# Shaping a minibinder against a Clostridium helix-turn-helix protein

The target was a helix-turn-helix domain protein from Clostridium: MSTYGKLFGEVIRELRIQKNMSLDELSNITNVSKSYLYRLEQNQRNNPTIYVINRLSTALELDIKAMEKLLVNEECKEPKEYISNIDGMLLNNTYTFAENVATMEVQLSLRDVIKSLEMYCIKQDLSREDDKALLELVDKLRCEVSKLT

The starting binder had 94 residues and four helices: SNIYQEFFRYVRKYFENLKINNVGRFVQILKEATQKAVKERSKSYLMLVSVFLKILLKRLIEKGDLNDPDVQELIRVAKYLIKIADEEIKKLEQ

Predicted structure:
């Protein structure tokens, strides 16, 4: 959000200059006030609305989806409408893990580790037994992967 | 893993922190991301690479220590790669 606002203003300015477009021209095309655009480009406004972002991206031919994917850490960005059951994703798909095609045994071990991590992240109070339980599942996963080499 | 993600991460980190931890790696990432966008003929990624290189160049000139050889090298590389990316964008628009 804050990082997005600072970089977004700089991106908008550079794209506008690249197209030899004045602030007045961009304002007219986007229906966003000239003073708002100026403040955005000068990093004096850091939280543009989705309306403003979409209008500017269209006018300047900016691939906003690509930019969003590249500016945020992959682990922090998940679209809400693509919520999936992680157990099913791990057990019902073909994928690699540690450079090997995941066998059923690896898939089950991965599922158990992920389930344990979910509980580990949710619990208010953690114990040494919680730590031990997680590590035992990681050791089992390591064992199953080693059988593939 | 994704060279574009590494490229934008390094540019963003410099933009925010004004620190260069490994100029050799930074230069390599800038070159590889630009080269990949050229090879793939992706106007979308070439435009993003060009814009972020221009943002980096402006930040280096305005806020960087111009006596620092790492800053000097990044300026030279950014100028060179901007030229390459912009020329390829122009070719793709024909």
């Amino acid at each position: 959000m804050s990082t997005y606002g600072k970089l977004f203003g700089e991106v908008i300015r550079e794209l506008r200059i690249q197209k030899n477009m004045s602030l007045d021209e961009l304002s007219n095309i986007t229906n966003v006030s000239k003073s708002y655009l100026y403040r955005l480009e000068q990093n004096q406004r850091n939280n543009p609305t989705i309306y403003v972002i979409n209008r500017l991206s269209t006018a300047l031919e900016l691939d906003i989806k690509a930019m969003e994917k590249l500016l945020v850490n992959e682990e922090c960005k998940e679209p809400k409408e693509y919520i999936s059951n992680i157990d099913g994703m791990l057990l019902n798909n073909t994928y690699t893990f540690a450079e090997n095609v995941a066998t059923m045994e690896v898939q089950l071990s991965l599922r158990d580790v992920i389930k344990s991590l979910e509980m580990y992240c949710i619990k208010q109070d953690l114990s040494r037994e919680d730590d031990k339980a997680l590590l035992e599942l990681v050791d089992k996963l390591r064992c199953e992967v080693s059988k593939l080499t | 893993s994704n060279i574009y993600q590494e490229f934008f991460r390094y540019v963003r980190k410099y933009f925010e922190n004004l620190k260069i931890n490994n100029v050799g790696r930074f230069v390599q990432i800038l070159k590889e991301a630009t080269q990949k966008a050229v090879k793939e003929r992706s106007k979308s990624y070439l435009m993003l690479v060009s814009v972020f290189l221009k943002i980096l160049l402006k930040r280096l000139i305005e806020k960087g220590d111009l006596n620092d050889p790492d800053v000097q090298e990044l300026i030279r590389v950014a100028k060179y790669l901007i030229k390459i990316a912009d020329e390829e964008i122009k070719k793709l628009e024909q």

Binder helices 1 and 3 initially covered a hydrophobic patch formed by target Leu7, Val11, Leu15, Ala66, Met67 and Leu70, with charged target residues such as Glu10 and Asp63 alongside. All structures and outcomes here were computational predictions, untested by experiment. Each design was made from the best one so far, called the parent, and every change was to the binder.

## 1. Gln5Asp + Arg12Trp + Val51Asp

Binder Gln5 grazed target Lys69, Leu70 and Glu74, Arg12 lay against target Leu7, and Val51 against target Val11 and Leu15. The design came out far behind in the prediction and was dropped. It had no reliable placement. Burying aspartate against hydrophobic residues was one plausible cost.

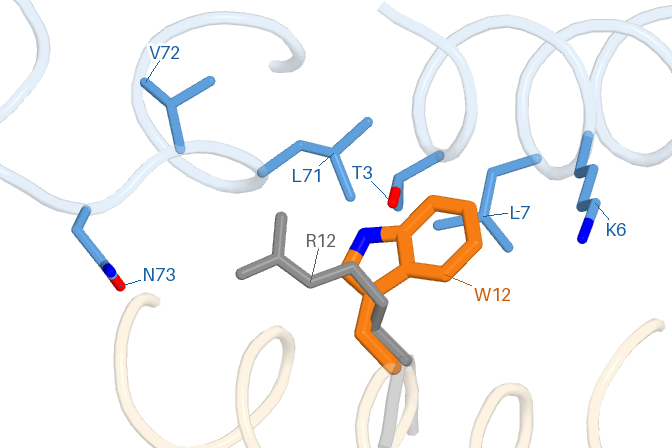
Arg12Trp overlaid on the parent's pose, with the old side chain gray, the new one orange, and target residues including Lys6, Leu7 and Val72 blue. Here and below, any dashes link polar atoms that lie close in one sampled model; the text goes by what most predictions agree on, which may be fewer bonds.

## 2. Val51Glu + Phe52His

Binder Val51 and Phe52 both contacted target Val11, and the valine also reached target Leu15. Replacing them was predicted to be very harmful, so the parent stayed. No dependable pose emerged, probably because polar side chains would have given up water for little return on this greasy surface.

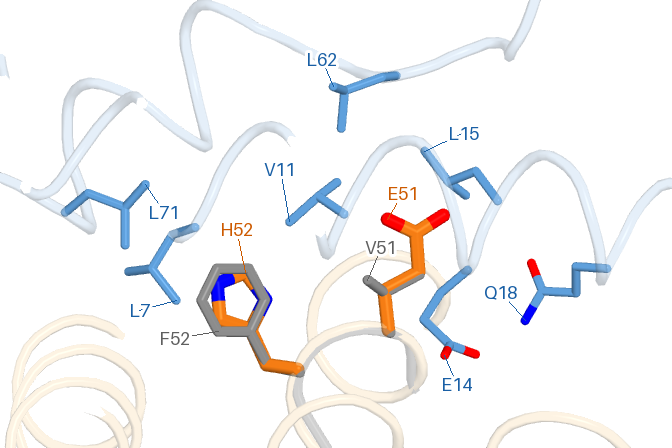
Val51Glu + Phe52His overlaid on the parent's pose, near target Leu7, Val11 and Leu15.

## 3. Tyr4Phe + Lys54Arg

Binder Tyr4 rested on target Leu70, while Lys54 brushed target Glu14 and Gln18. The pair was predicted to be harmless but brought no gain and was not kept. The binder shifted, Phe4 made no lasting contact, and Arg54 settled against target Glu14, perhaps offsetting that loss.

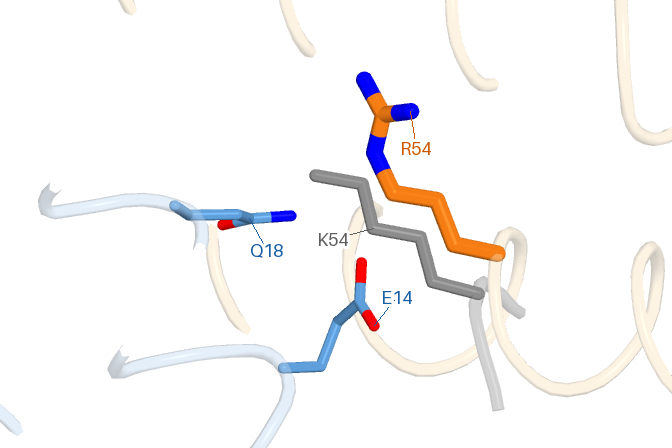
Lys54Arg with target Glu14 and Gln18.

## 4. Val51Ala + Ile55Arg

Binder Val51 touched target Val11 and Leu15, and Ile55 covered target Glu10 and Val11. This design fell far behind in the prediction and was discarded. Its placement was uncertain. A charge beside target Val11 may have been costly, although the changes were not separated.

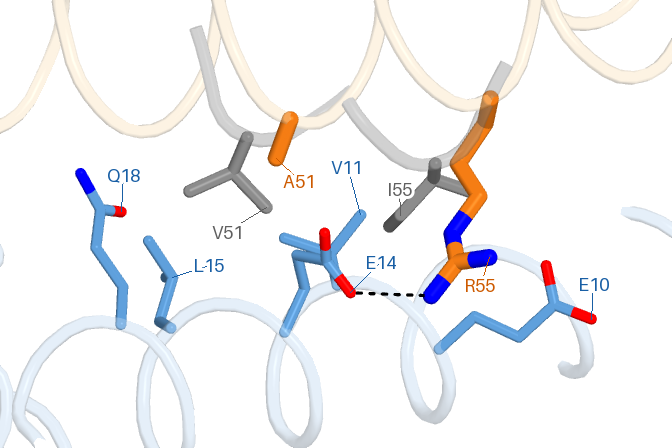
Val51Ala + Ile55Arg with target Glu10, Val11 and Leu15.

## 5. Arg12Leu + Leu48Ile + Lys58Asp

Binder Arg12 met target Leu7, Leu48 met target Ala66 and Met67, and Lys58 formed a salt bridge with target Glu10. The combination was predicted to be harmful and was dropped. Without a trustworthy pose, the cause remained unclear; reversing a charge beside target Glu10 was one candidate.

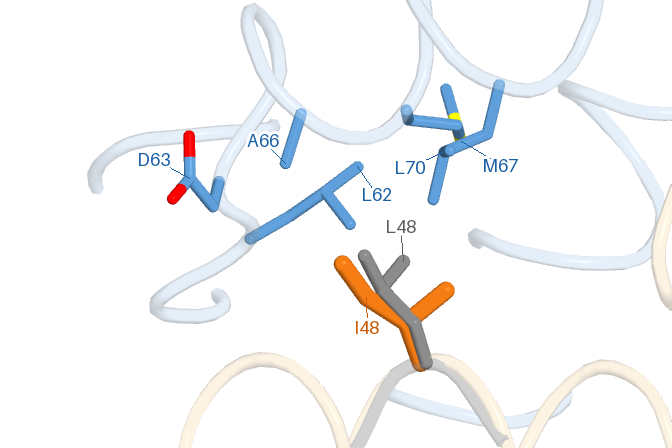
Leu48Ile overlaid on the parent's pose, near target Ala66, Met67 and Leu70.

## 6. Asn2Asp + Met47Gln + Val51Ala

Binder Asn2 had no regular partner, Met47 skimmed target Leu15, Leu60 and Glu61, and Val51 sat against target Val11 and Leu15. The design came out far ahead in the prediction and became the parent.

In a shifted pose, Gln47 hydrogen-bonded to target Lys19 and the backbone of target Leu60 and Glu61. Ala51 still met target Leu15, and Asp2 remained free. Binder Arg12 gained hydrogen bonds to the target backbone at Leu70 and Val72, while binder Lys58 lost its salt bridge. An amide can both donate and accept hydrogen bonds, and the smaller alanine may have let it move into reach, but the credit belonged to the set.

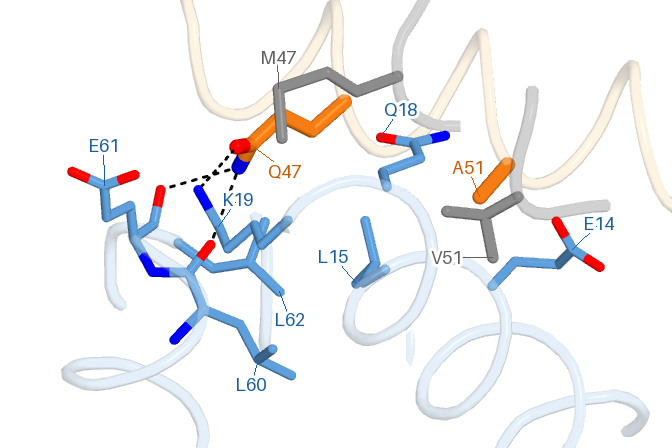
Met47Gln + Val51Ala with target Leu15, Lys19, Leu60 and Glu61.

## 7. Tyr4Glu + Val11Leu

Binder Tyr4 now only grazed target Lys69, as binder Val11 did target Leu7. These changes were predicted to be very harmful and were rejected. No reliable pose remained, and such light contacts did not explain the loss.

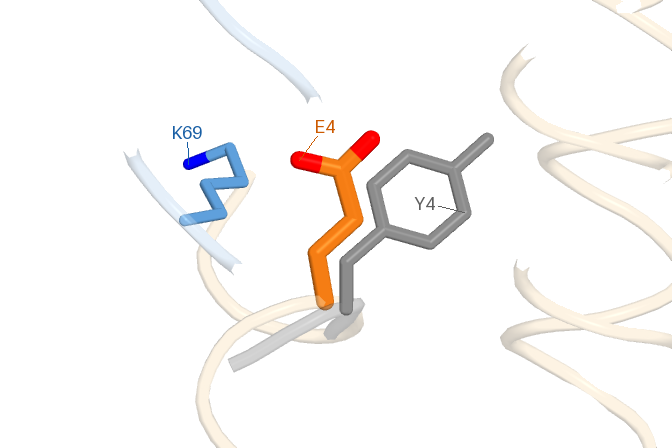
Tyr4Glu overlaid on the parent's pose, beside target Lys69.

## 8. Lys13Tyr + Asn21His

Neither Lys13 nor Asn21 of the binder touched the target consistently. The design came out ahead in the prediction, and both changes were carried forward. Tyr13 lay against target Cys76 and His21 just reached target Pro79, suggesting that the rings extended the interface onto this target loop.

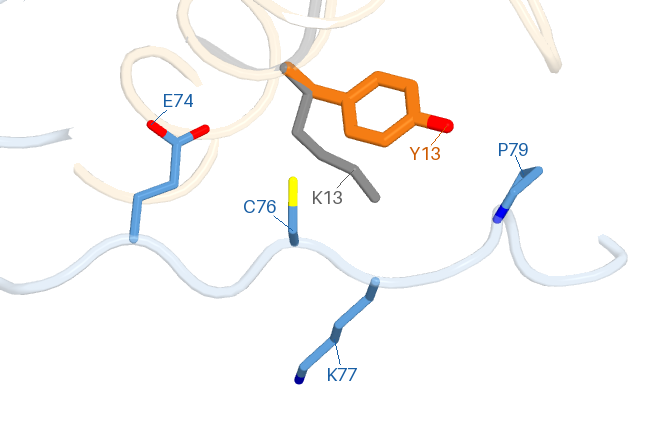
Lys13Tyr near target Cys76 and Pro79, with the old binder overlaid on the new pose.

## 9. Lys31Gln + Gln35Arg + Leu48Val

Outside the main site, binder Lys31 contacted target Leu91, Met104 and Gln107, and Gln35 met target Leu108. Within it, Leu48 rested on target Leu62 and Ala66. The prediction put this design far behind, leaving the parent in place. Gln31 and Arg35 found no lasting partners, while Val48 touched target Leu62 and Leu70. Either the lost helix 2 contacts or valine's shorter reach could have mattered.

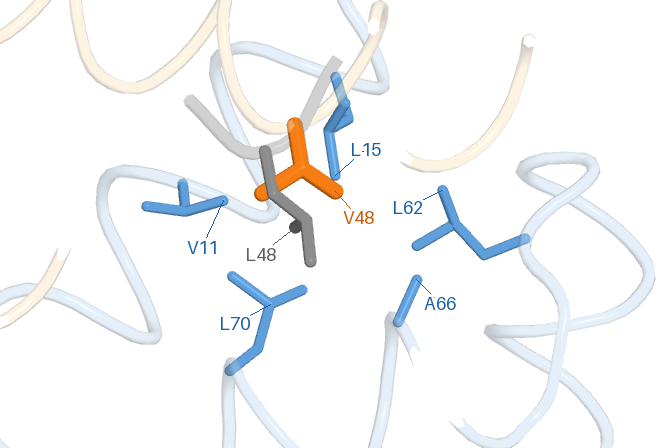
Leu48Val with target Leu62, Ala66 and Leu70.

## 10. Tyr45Leu + Ile84Phe

Binder Tyr45 covered target Ala66 and Lys69, and Ile84 brushed target Met104 and Glu105. The pair was predicted to be very harmful and was dropped. Phe84 leaned on target Met104, but Leu45 scarcely reached target Ala66, and binder Gln47 lost its bond to target Lys19. Leucine may have been a poor substitute for a broad ring lying along a lysine.

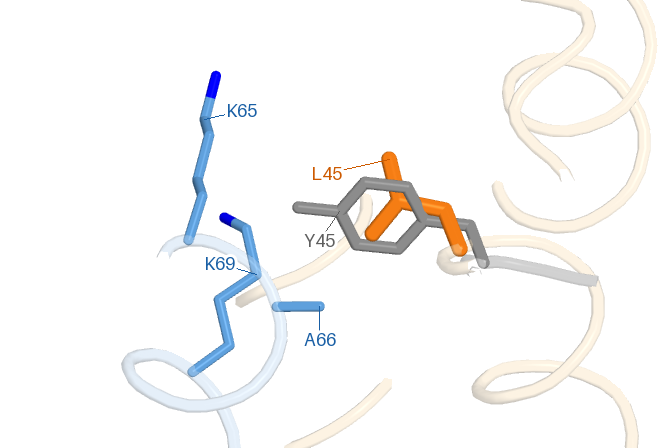
Tyr45Leu with target Lys65, Ala66 and Lys69.

## 11. Ser50Ala + Glu73Arg

Binder Ser50 hydrogen-bonded to target Gln18, whereas Glu73 had no stable target partner. Together the changes were predicted to be helpful, giving a new parent. Ala50 only grazed target Gln18 and Arg73 stayed unengaged, yet binder Tyr13 and His21 gained hydrogen bonds to target Glu78. The benefit was perhaps indirect, since alanine favors helices more than serine does.

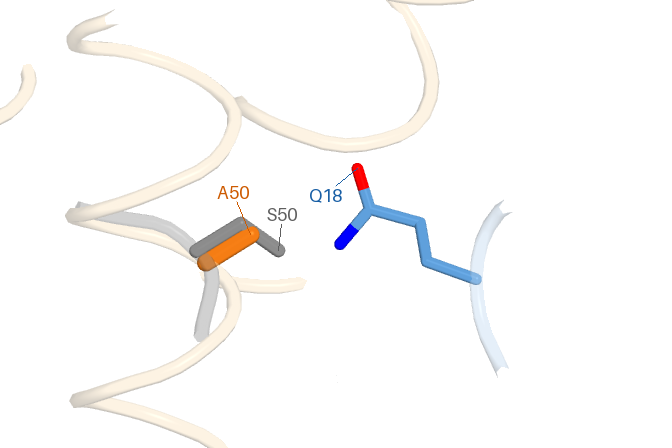
Ser50Ala with target Gln18.

## 12. Asp2Gly + Ala51Trp

Binder Asp2 by now formed a salt bridge with target Lys69, and Ala51 touched target Leu15. The design came out behind in the prediction and was set aside. It adopted a different pose, with Gly2 brushing target Tyr51 and Trp51 against target Leu62, Asp63, Ile64 and Met67. Tryptophan probably could not fit where alanine had sat.

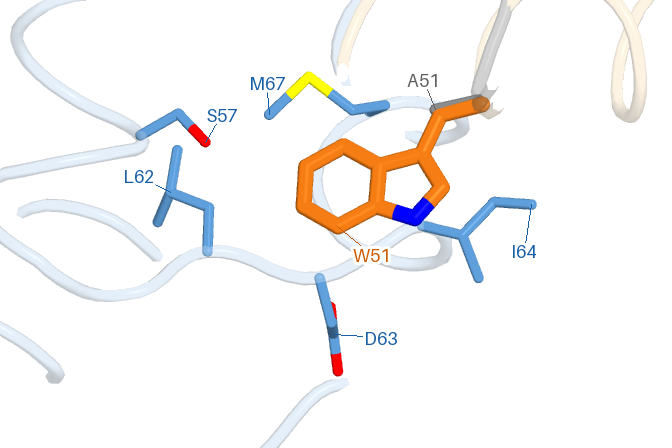
Ala51Trp near target Leu62, Ile64 and Met67, with the old binder overlaid on the new pose.

## 13. Tyr10Arg + Gln47Met

Binder Tyr10 lay on target Pro79, and Gln47 hydrogen-bonded to target Lys19, Leu60 and Glu61. These changes were predicted to be harmful and were not kept. Arg10 still met the proline. Met47 rested against target Lys19 and Leu62 and bonded through its backbone to target Gln18. Its side chain could not replace the amide's hydrogen bonds, a likely part of the loss.

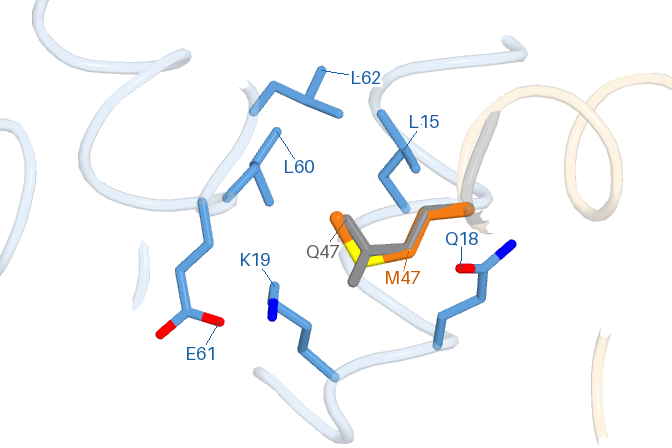
Gln47Met near target Lys19, Leu60 and Glu61, with the old binder overlaid on the new pose.

## 14. Tyr13Arg + Asn22Gly

Binder Tyr13 lay along target Lys77 and Glu78 and hydrogen-bonded to the glutamate, which binder Asn22 touched lightly. The design finished far behind in the prediction and was discarded. Neither new residue held a contact, and binder Arg9 and Tyr10 lost target Pro79. Removing the ring, or adding a flexible glycine, may have loosened the hold on the target loop.

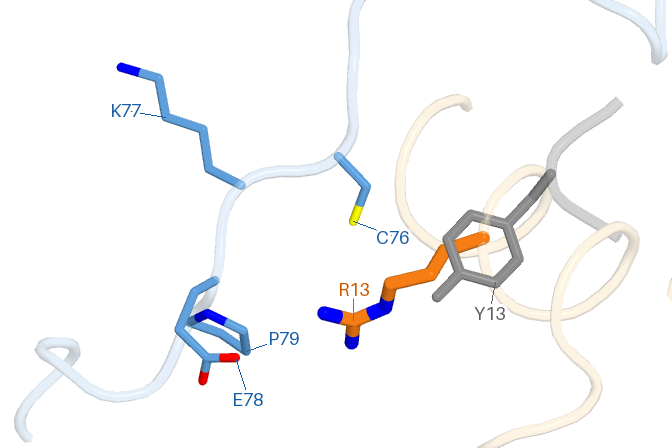
Tyr13Arg with target Cys76, Lys77, Glu78 and Pro79.

## 15. Phe15Leu + Arg25Lys + Ile89Leu

Binder Phe15 contacted target Leu7, Arg25 met target Glu81, and Ile89 skimmed target Gln18. The trio was predicted to be harmful, so the parent stood. Both leucines kept the earlier contacts, Lys25 only grazed target Asn92, and binder Arg12 lost target Gly5 and Lys6. That indirect loss may have mattered, but its cause was unclear.

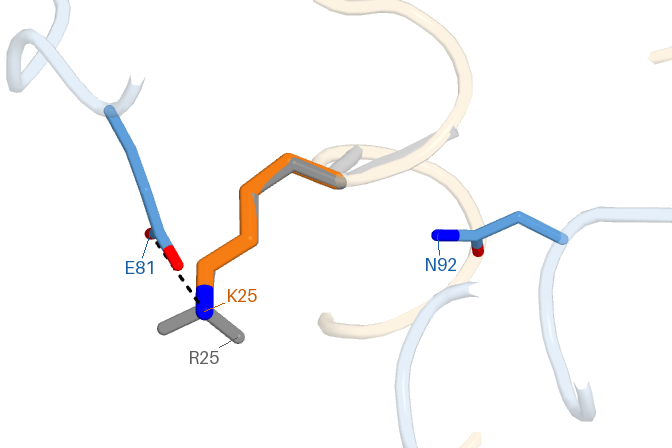
Arg25Lys near target Glu81 and Asn92, with the old binder overlaid on the new pose.

## 16. Gln5Glu + Tyr10Ser

Binder Gln5 rested against target Lys69, and Tyr10 against target Pro79. This design came out behind in the prediction and was dropped. Glu5 formed a salt bridge with the lysine, but Ser10 hardly reached the proline, and binder Arg9 and Arg12 lost contacts. The new charge pair apparently did not make up for the lost packing.

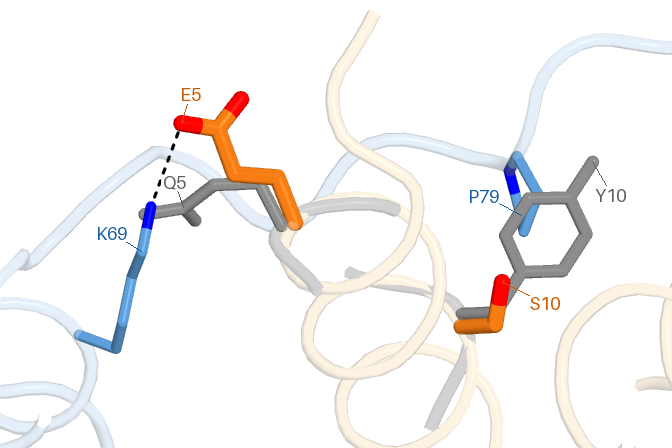
Gln5Glu + Tyr10Ser near target Lys69 and Pro79, with the old binder overlaid on the new pose.

## 17. Phe15Val + His21Arg + Arg25Phe

Binder Phe15 touched target Leu7, His21 bonded to target Glu78 through both backbone and side chain, and Arg25 met target Glu81. The design came out about level in the prediction and was not adopted. Val15 still reached target Leu7, Arg21 kept the backbone bond, and Phe25 found target Tyr82. These retained and substitute contacts may have sufficed.

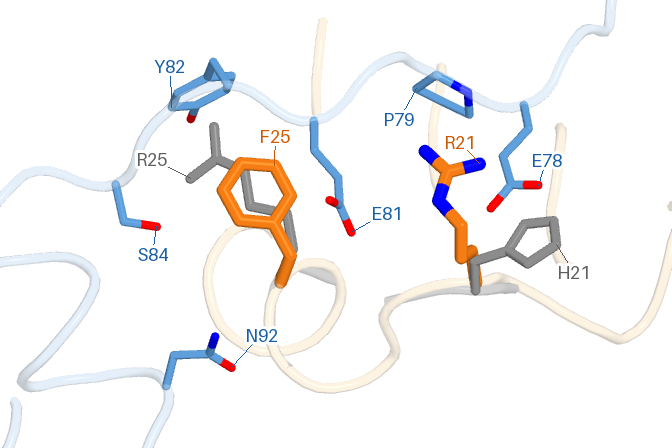
His21Arg + Arg25Phe near target Glu78, Glu81 and Tyr82, with the old binder overlaid on the new pose.

## The final binder and what the target wanted

Design 11 was the best overall, far ahead of the start in the prediction. It carried Asn2Asp + Lys13Tyr + Asn21His + Met47Gln + Ser50Ala + Val51Ala + Glu73Arg, and its interface was modelled with confidence.

Its sequence was: SDIYQEFFRYVRYYFENLKIHNVGRFVQILKEATQKAVKERSKSYLQLVAAFLKILLKRLIEKGDLNDPDVQRLIRVAKYLIKIADEEIKKLEQ

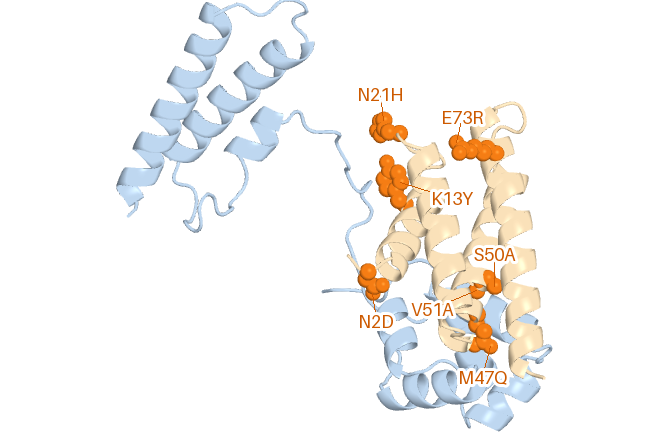
The final complex, with the target pale blue, the binder pale orange and side chains that differ from the start as orange spheres.

On binder helix 3, the predictions favored a hydrophobic face: Leu48, a small Ala51, Phe52 and Ile55 covered target Leu7, Val11, Leu15, Leu62, Ala66 and Leu70. Beside that face they favored an amide at binder position 47, bonding to target Lys19 and the nearby backbone, and a ring at position 45, over target Ala66 and Lys69.

They also favored a hold on the target loop from Glu74 to Pro79, through binder Arg9, the rings of Tyr10 and Tyr13, and the backbone at position 21. Binder Arg12 added hydrogen bonds to the target backbone at Lys6 and Leu70, and binder Asp2 paired with target Lys69.

The predictions disfavored designs with charged or polar side chains at binder positions 51, 52 and 55, bulk at 51, beta-branching at 48, or loss of the tyrosines at 10, 13 and 45. Because every design combined changes, each of these preferences remained an inference.